# Reshaping a minibinder against a Helicobacter FeoA-like protein

The surface covered by this 63-residue helical minibinder ran across a set of β-strands, the loop joining two of them, and the helices alongside. It belonged to a ferrous iron transporter FeoA-like domain-containing protein from Helicobacter. All the structures and binding effects described here came from computation, and none was measured.

Target sequence: MLFKSTNKDSEQRIKMTLYDCNLGEECKIVRCDTQDNALKDRFISFGIVKDKVCRVVSHSINHLAVAVIIEGTQVALRDSEAKLIIVEPIK

Starting binder: EEDFYIRFFGAKPGSPKEEQIKYVRQAYNEVVDAAEKIGGENSKKDIEYYRSQYEKTMEIINQ

A model of the two together, with the target as the first chain:
Amino acid sequence: MLFKSTNKDSEQRIKMTLYDCNLGEECKIVRCDTQDNALKDRFISFGIVKDKVCRVVSHSINHLAVAVIIEGTQVALRDSEAKLIIVEPIK
Amino acid sequence: EEDFYIRFFGAKPGSPKEEQIKYVRQAYNEVVDAAEKIGGENSKKDIEYYRSQYEKTMEIINQ
Repeated sequence: MLFKSTNKDSEQRIKMTLYDCNLGEECKIVRCDTQDNALKDRFISFGIVKDKVCRVVSHSINHLAVAVIIEGTQVALRDSEAKLIIVEPIK
Repeated sequence: EEDFYIRFFGAKPGSPKEEQIKYVRQAYNEVVDAAEKIGGENSKKDIEYYRSQYEKTMEIINQ
């Protein structure tokens, strides 16, 4: 069953976002789910593009922000931004 | 459009104003703190960006 399947239990690859990553996990960026061009440009400027490897290195106290490393560059993202970045775990 | 600024820091449009202010302030403080811990020129630019967005959001909530 592909991600587009109607059933959640039997098939389904769970959509995973950068917000969902555990600390220290390496993830590969699949896409950014936003139609806001300014936000897309902001993500590109951080190197948040398809196939780049990233790692979440900290969560803020209430998880409203995450610090992430994308190929050696560390940036802080709001929870709302991290939830728009679709990733898949590497390991 | 005004919902966008409220949601920028994760607050819920339509919730009580006091709750929106509390949530926006908390989210702003947390992302700024995270950026400050990273440091560097890019973090300074991000903090200015978040501050600008925070000020806009608070203005909208309090209108």

A script chose the mutations. Each candidate was built from, and compared with, the best design up to that point, called the parent.

## The loop and the neighboring strands

Introducing E30L brought a large decline in predicted binding. The binder's Glu30, on helix 2, had hydrogen-bonded to the target's Ser60 and Asn62 and to the backbone of Asn62 and Leu64. The candidate could not be placed reliably on the target. A leucine side chain cannot make those bonds, so it probably removed an anchor, and the parent stayed.

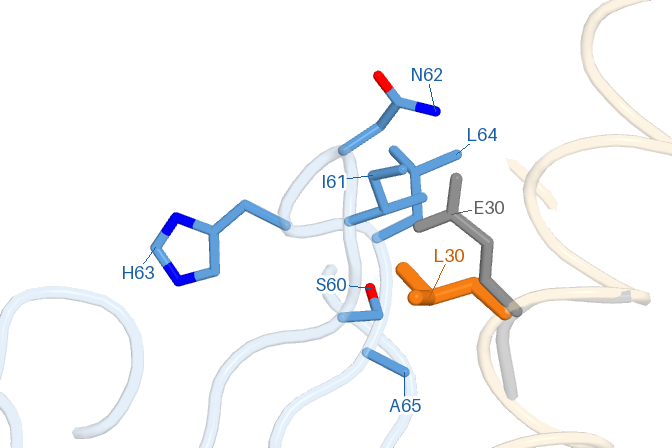
E30L laid onto the parent's pose beside target residues Ser60 to Ala65, with the old side chain gray, the new one orange and the target blue. These views use one predicted model apiece and draw its polar contacts as dashes; the text counts only contacts that most of the models share.

Applied together, Q26L, I38V and D46Y disfavored binding in the prediction. In the parent, the binder's Gln26 had rested on target Leu64, Ile38 had covered the strand from Gln74 to Ala76, and Asp46 had formed a salt bridge with target Arg42. A shorter valine or a bulky tyrosine might have spoiled the fit, but with no trustworthy model of the complex, no single mutation could be blamed. All three were dropped.

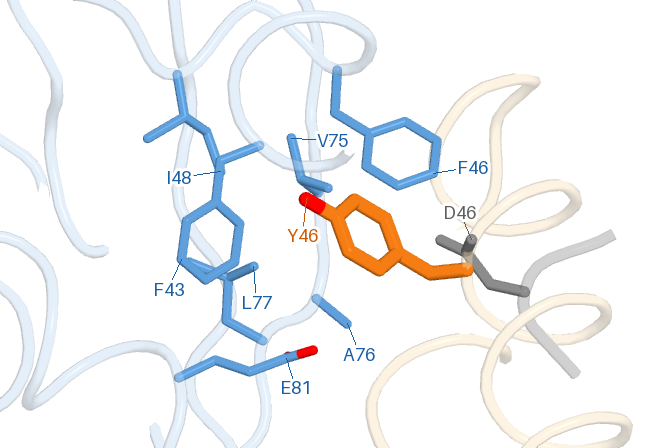
D46Y near target Phe43, Phe46, Val75 and Ala76.

The R7N, A34M, D46Q mutant was expected to bind far more avidly than the parent. Binder position 7 made no lasting contact with either side chain. Ala34 had only grazed target Ala65 and Ala76, whereas Met34 spread across Ser58 to Ser60, Ala65 to Ala67, and Ala76. Those small target side chains plausibly left room for a long, flexible, nonpolar one.

On helix 3, the binder's Gln46 gave up the salt bridge but kept touching the target's Phe46, reached Val75 and Ala76, and hydrogen-bonded to the Ala76 backbone. The credit could not be divided, and all three mutations went into the new parent.

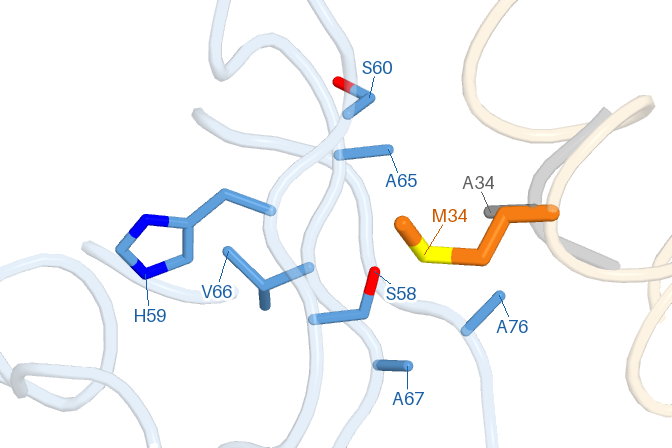
A34M against target Ser58 to Ser60, Ala65 to Ala67, and Ala76.

## The patch around target Arg78 and Ser80

Adding F8M gave a predicted improvement in binding. The parent's Phe8, on helix 1, had lain against target Leu39, Ser80 and Leu84. Met8 left Leu39, added Arg78 and Glu81, and kept the other contacts, including a backbone hydrogen bond to Ser80. The binder's Phe9 also settled against Arg78, while its Tyr23 lost hydrogen bonds to Arg78 and Asp79. A flexible chain may have followed this partly polar surface better than a rigid ring. This candidate became the parent.

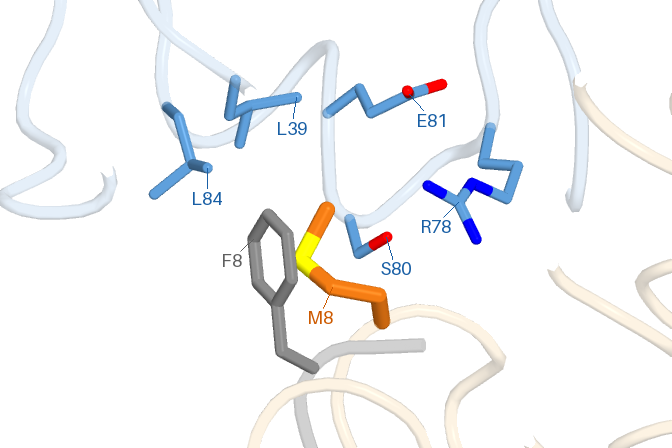
F8M among target Leu39, Arg78, Ser80, Glu81 and Leu84.

The combination of Q26K, I38M and Q53L strongly disfavored modelled binding. Each new side chain kept its predecessor's partners on the target: Lys26 lay on Leu64, Met38 on Gln74 to Ala76, and Leu53 just brushed Arg78. Elsewhere some backbone hydrogen bonds appeared and the binder's Met8 lost target Glu81. These shifts did not explain so large a drop, and the candidate was discarded.

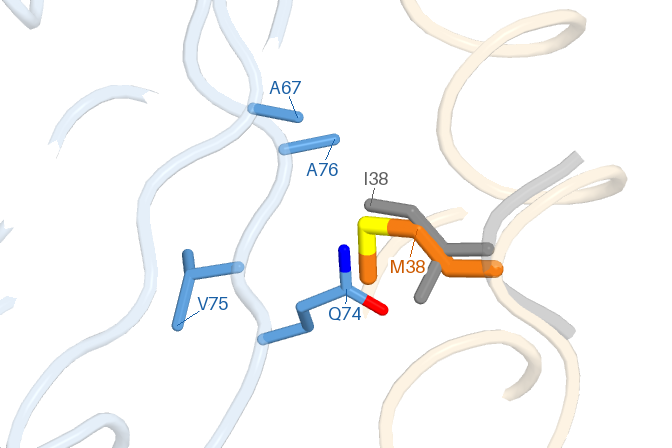
I38M beside target Ala67 and Gln74 to Ala76.

The Y23Q, I38M, Q53L mutant was predicted to bind far less avidly than the parent. The binder's Tyr23 had been largely clear of the target, and Gln23 only skimmed Leu64. Positions 38 and 53 again kept their partners, though binder Val31 lost target Leu77. The parent stayed, and suspicion fell on the two mutations shared with the previous candidate.

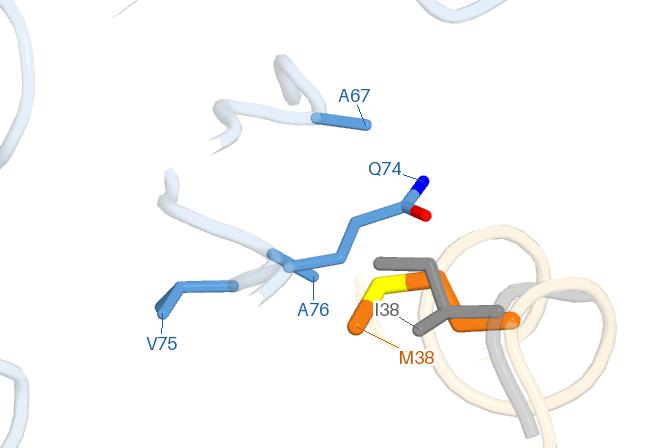
I38M in this combination, with target Ala67, Gln74, Val75 and Ala76.

Introducing Q53L alone produced a large fall in computed binding, enough to account for both preceding results. Glutamine and leucine at this helix 3 position each made only glancing contact with target Arg78, so direct contacts offered little explanation. Farther away, the binder's Met8 lost target Ser80 and Glu81, and its Phe4 lost Asp36. Perhaps a polar side chain suited the arginine's surroundings or helped position the binder's helices. Gln53 was retained.

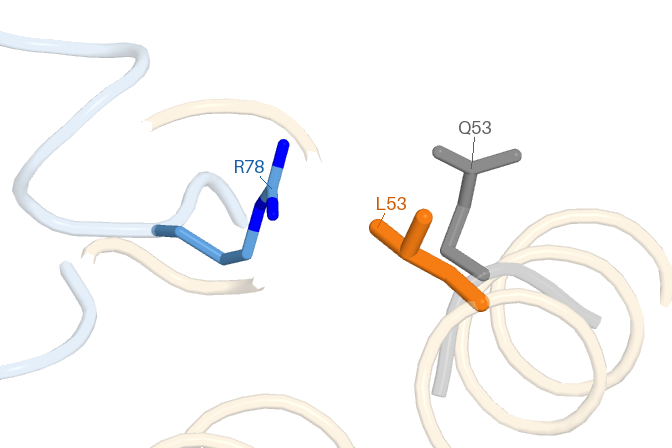
Q53L next to target Arg78.

## Across the three binder helices

Applied to the parent, M8F, Q26K and M34A weighed heavily against predicted binding. Lys26 still rested on target Leu64, but the restored Phe8 held no stable contact, and Ala34 again barely reached target Ala65 and Ala76. Losing both methionine footprints was the likeliest cause, and the parent was kept.

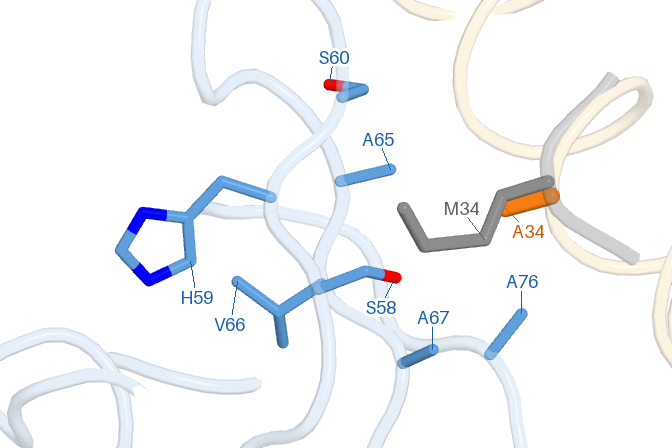
M34A over target Ser58 to Ser60, Ala65 to Ala67, and Ala76.

The F9Q, Q26L, Q46P mutant was expected to hold the target much less tightly. The binder's Gln9 traded ring contact with target Arg78 for a backbone hydrogen bond, and Leu26 stayed on Leu64. Pro46 still touched the target's Phe46 but lost Val75 and the bond to the Ala76 backbone. Proline also tends to disrupt helices, making it a reasonable suspect, though it was not tested alone. None was carried forward.

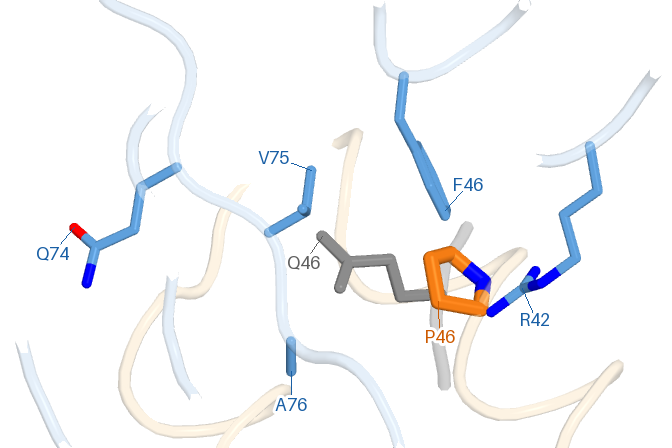
Q46P near target Arg42, Phe46 and Gln74 to Ala76.

With F4D, M8F and M34A, predicted binding declined steeply. The binder's Phe4 had leaned on target Asp36, while Asp4 made no lasting contact, possibly because like charges repel. Phe8 only brushed target Arg78, and Ala34 gave up most of the strand surface. The same two reversions had already accompanied a large drop, so the share owed to F4D was unclear. The parent stayed.

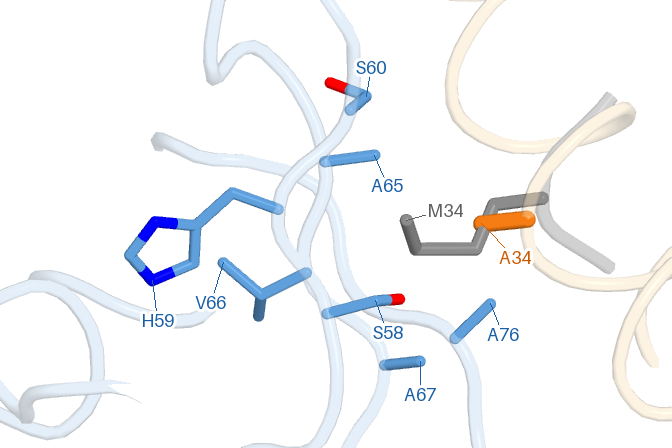
M34A with the target strand residues Ser58, His59, Ala65 to Ala67 and Ala76.

## The edges of the interface

On its own, I38M was essentially binding-neutral in the prediction. Methionine covered target Gln74 to Ala76 as isoleucine had, suggesting that either nonpolar side chain could serve. The binder's Gln46 gained a hydrogen bond to the target's Gln74 backbone, while Met8 lost Leu84. Ile38 was kept.

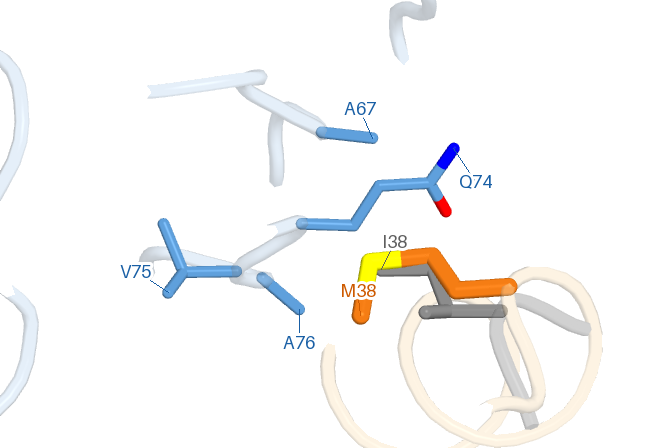
The single mutation I38M against target Ala67 and Gln74 to Ala76.

The Q26K mutant was expected to bind about as well as the parent. Both side chains lay against target Leu64, probably using their hydrocarbon stems and leaving their polar tips in water. This made Q26K an unlikely cause of the earlier drops, but Gln26 stayed.

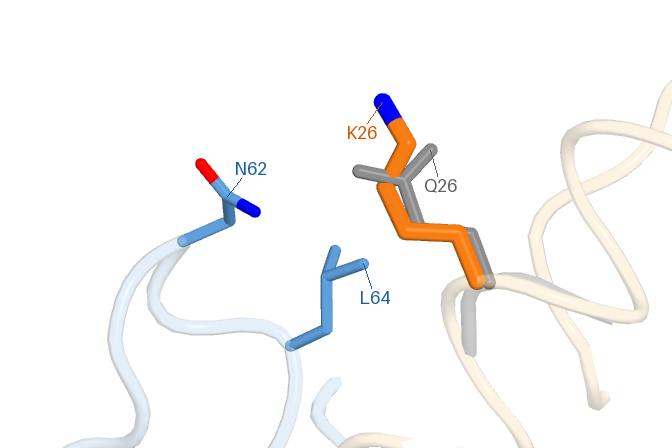
Q26K beside target Asn62 and Leu64.

Introducing S43A gave no real shift in computed binding. Neither serine nor alanine at this helix 3 position engaged the target, so the small swap apparently had little to disturb. It was not adopted.

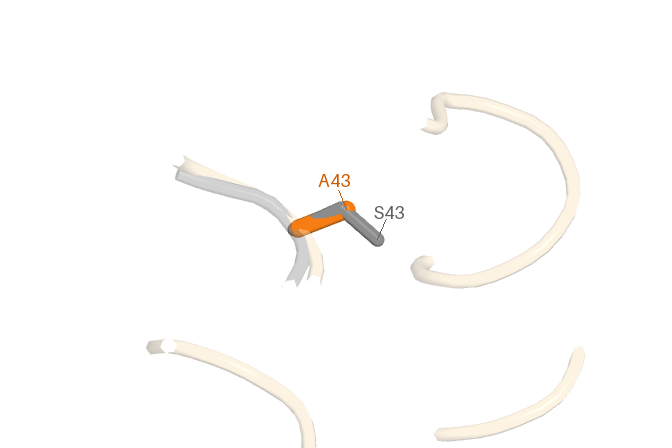
S43A, with no target residue near enough to be drawn.

## The strand face and the helix 1 patch

Together, F4L, M8S and M34K strongly disfavored predicted binding, and no dependable bound arrangement emerged. In the parent, these binder positions had covered target Asp36, the Arg78 to Leu84 patch and the strand face, respectively. Serine offered much less surface than methionine, and lysine may have buried a charge against the strands, but their effects could not be separated. The parent was unchanged.

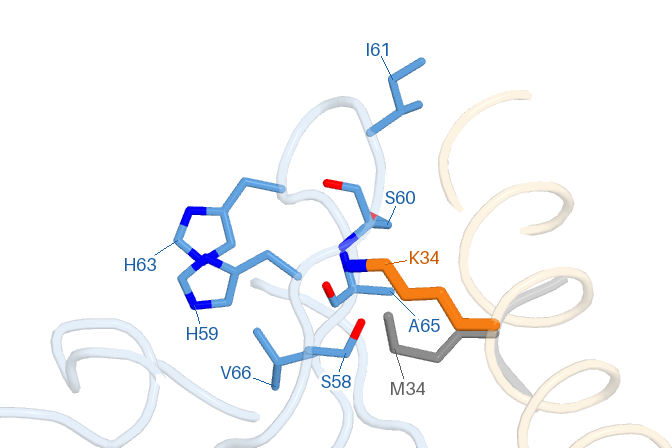
M34K laid onto the parent's pose, near target Ser58 to Ile61, His63, Ala65 and Val66.

The A35R mutant was predicted to bind far less avidly than the parent. The binder's Ala35, on helix 2, had made light contact with target Ala76, and the arginine version could not be positioned with any certainty. A long, charged side chain probably had no room so close to the strand. Ala35 was retained.

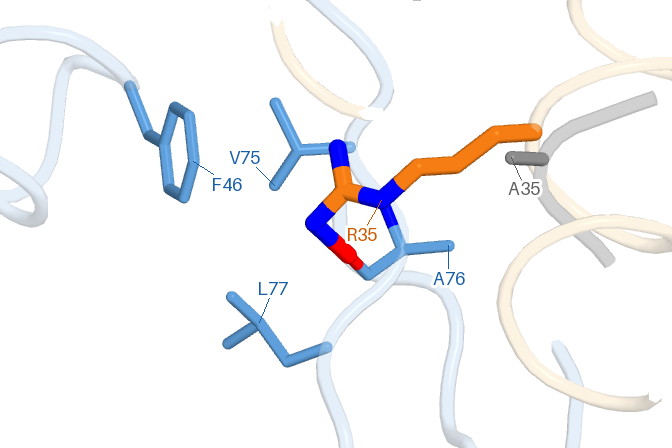
A35R near target Phe46 and Val75 to Leu77.

Introducing M8Y led to a decline in modelled binding. Tyr8 only skimmed target Leu39, Arg78 and Leu84, losing methionine's close fit and the backbone hydrogen bond to Ser80. As with phenylalanine, a rigid ring seemed less suited to this patch, and Met8 stayed.

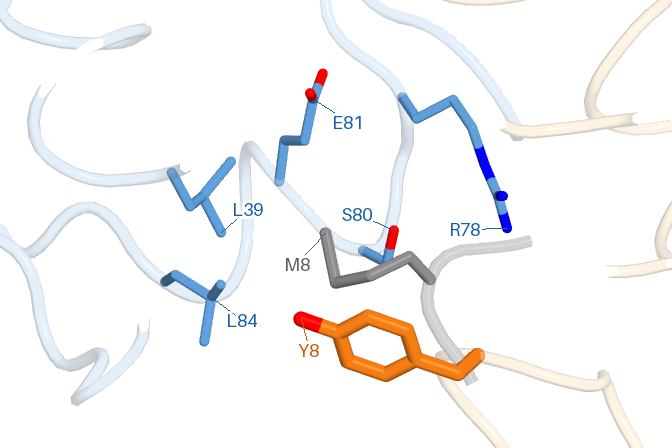
M8Y among target Leu39, Arg78, Ser80, Glu81 and Leu84.

## What this surface asked of a binder

The best design overall carried R7N, F8M, A34M and D46Q. Its modelled interface was confident, and it was predicted to bind far better than the starting binder.

Final binder: EEDFYINMFGAKPGSPKEEQIKYVRQAYNEVVDMAEKIGGENSKKQIEYYRSQYEKTMEIINQ

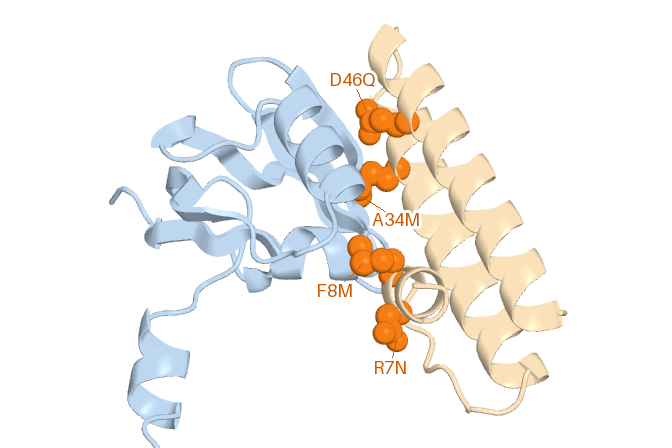
The final complex, with the target pale blue, the binder pale orange and the side chains that differ from the start as orange spheres.

Along binder helix 2, the predictions favored glutamate at 30 to hydrogen-bond with the target's Ser60 to Leu64 loop, and a small residue at 35. Methionine at 34 covered the strand face, though its benefit was seen only alongside other mutations. Val31 and a nonpolar side chain at 38, isoleucine or methionine, completed that coverage.

On helix 1, they favored methionine over aromatic rings at 8, against target Arg78, Ser80, Glu81 and Leu84. On helix 3, the best design used Gln46 to reach the target's Ala76 backbone, another change never isolated, while the unvaried Tyr49 and Tyr50 engaged target Arg42. Glutamine was strongly preferred to leucine at 53 despite its slight contact.

Binder position 26 tolerated lysine and 43 tolerated alanine. The clearest things to avoid, by these predictions, were leucine at 30 or 53, arginine at 35 and tyrosine at 8. Combinations that removed both methionines or put proline at 46 also fared poorly.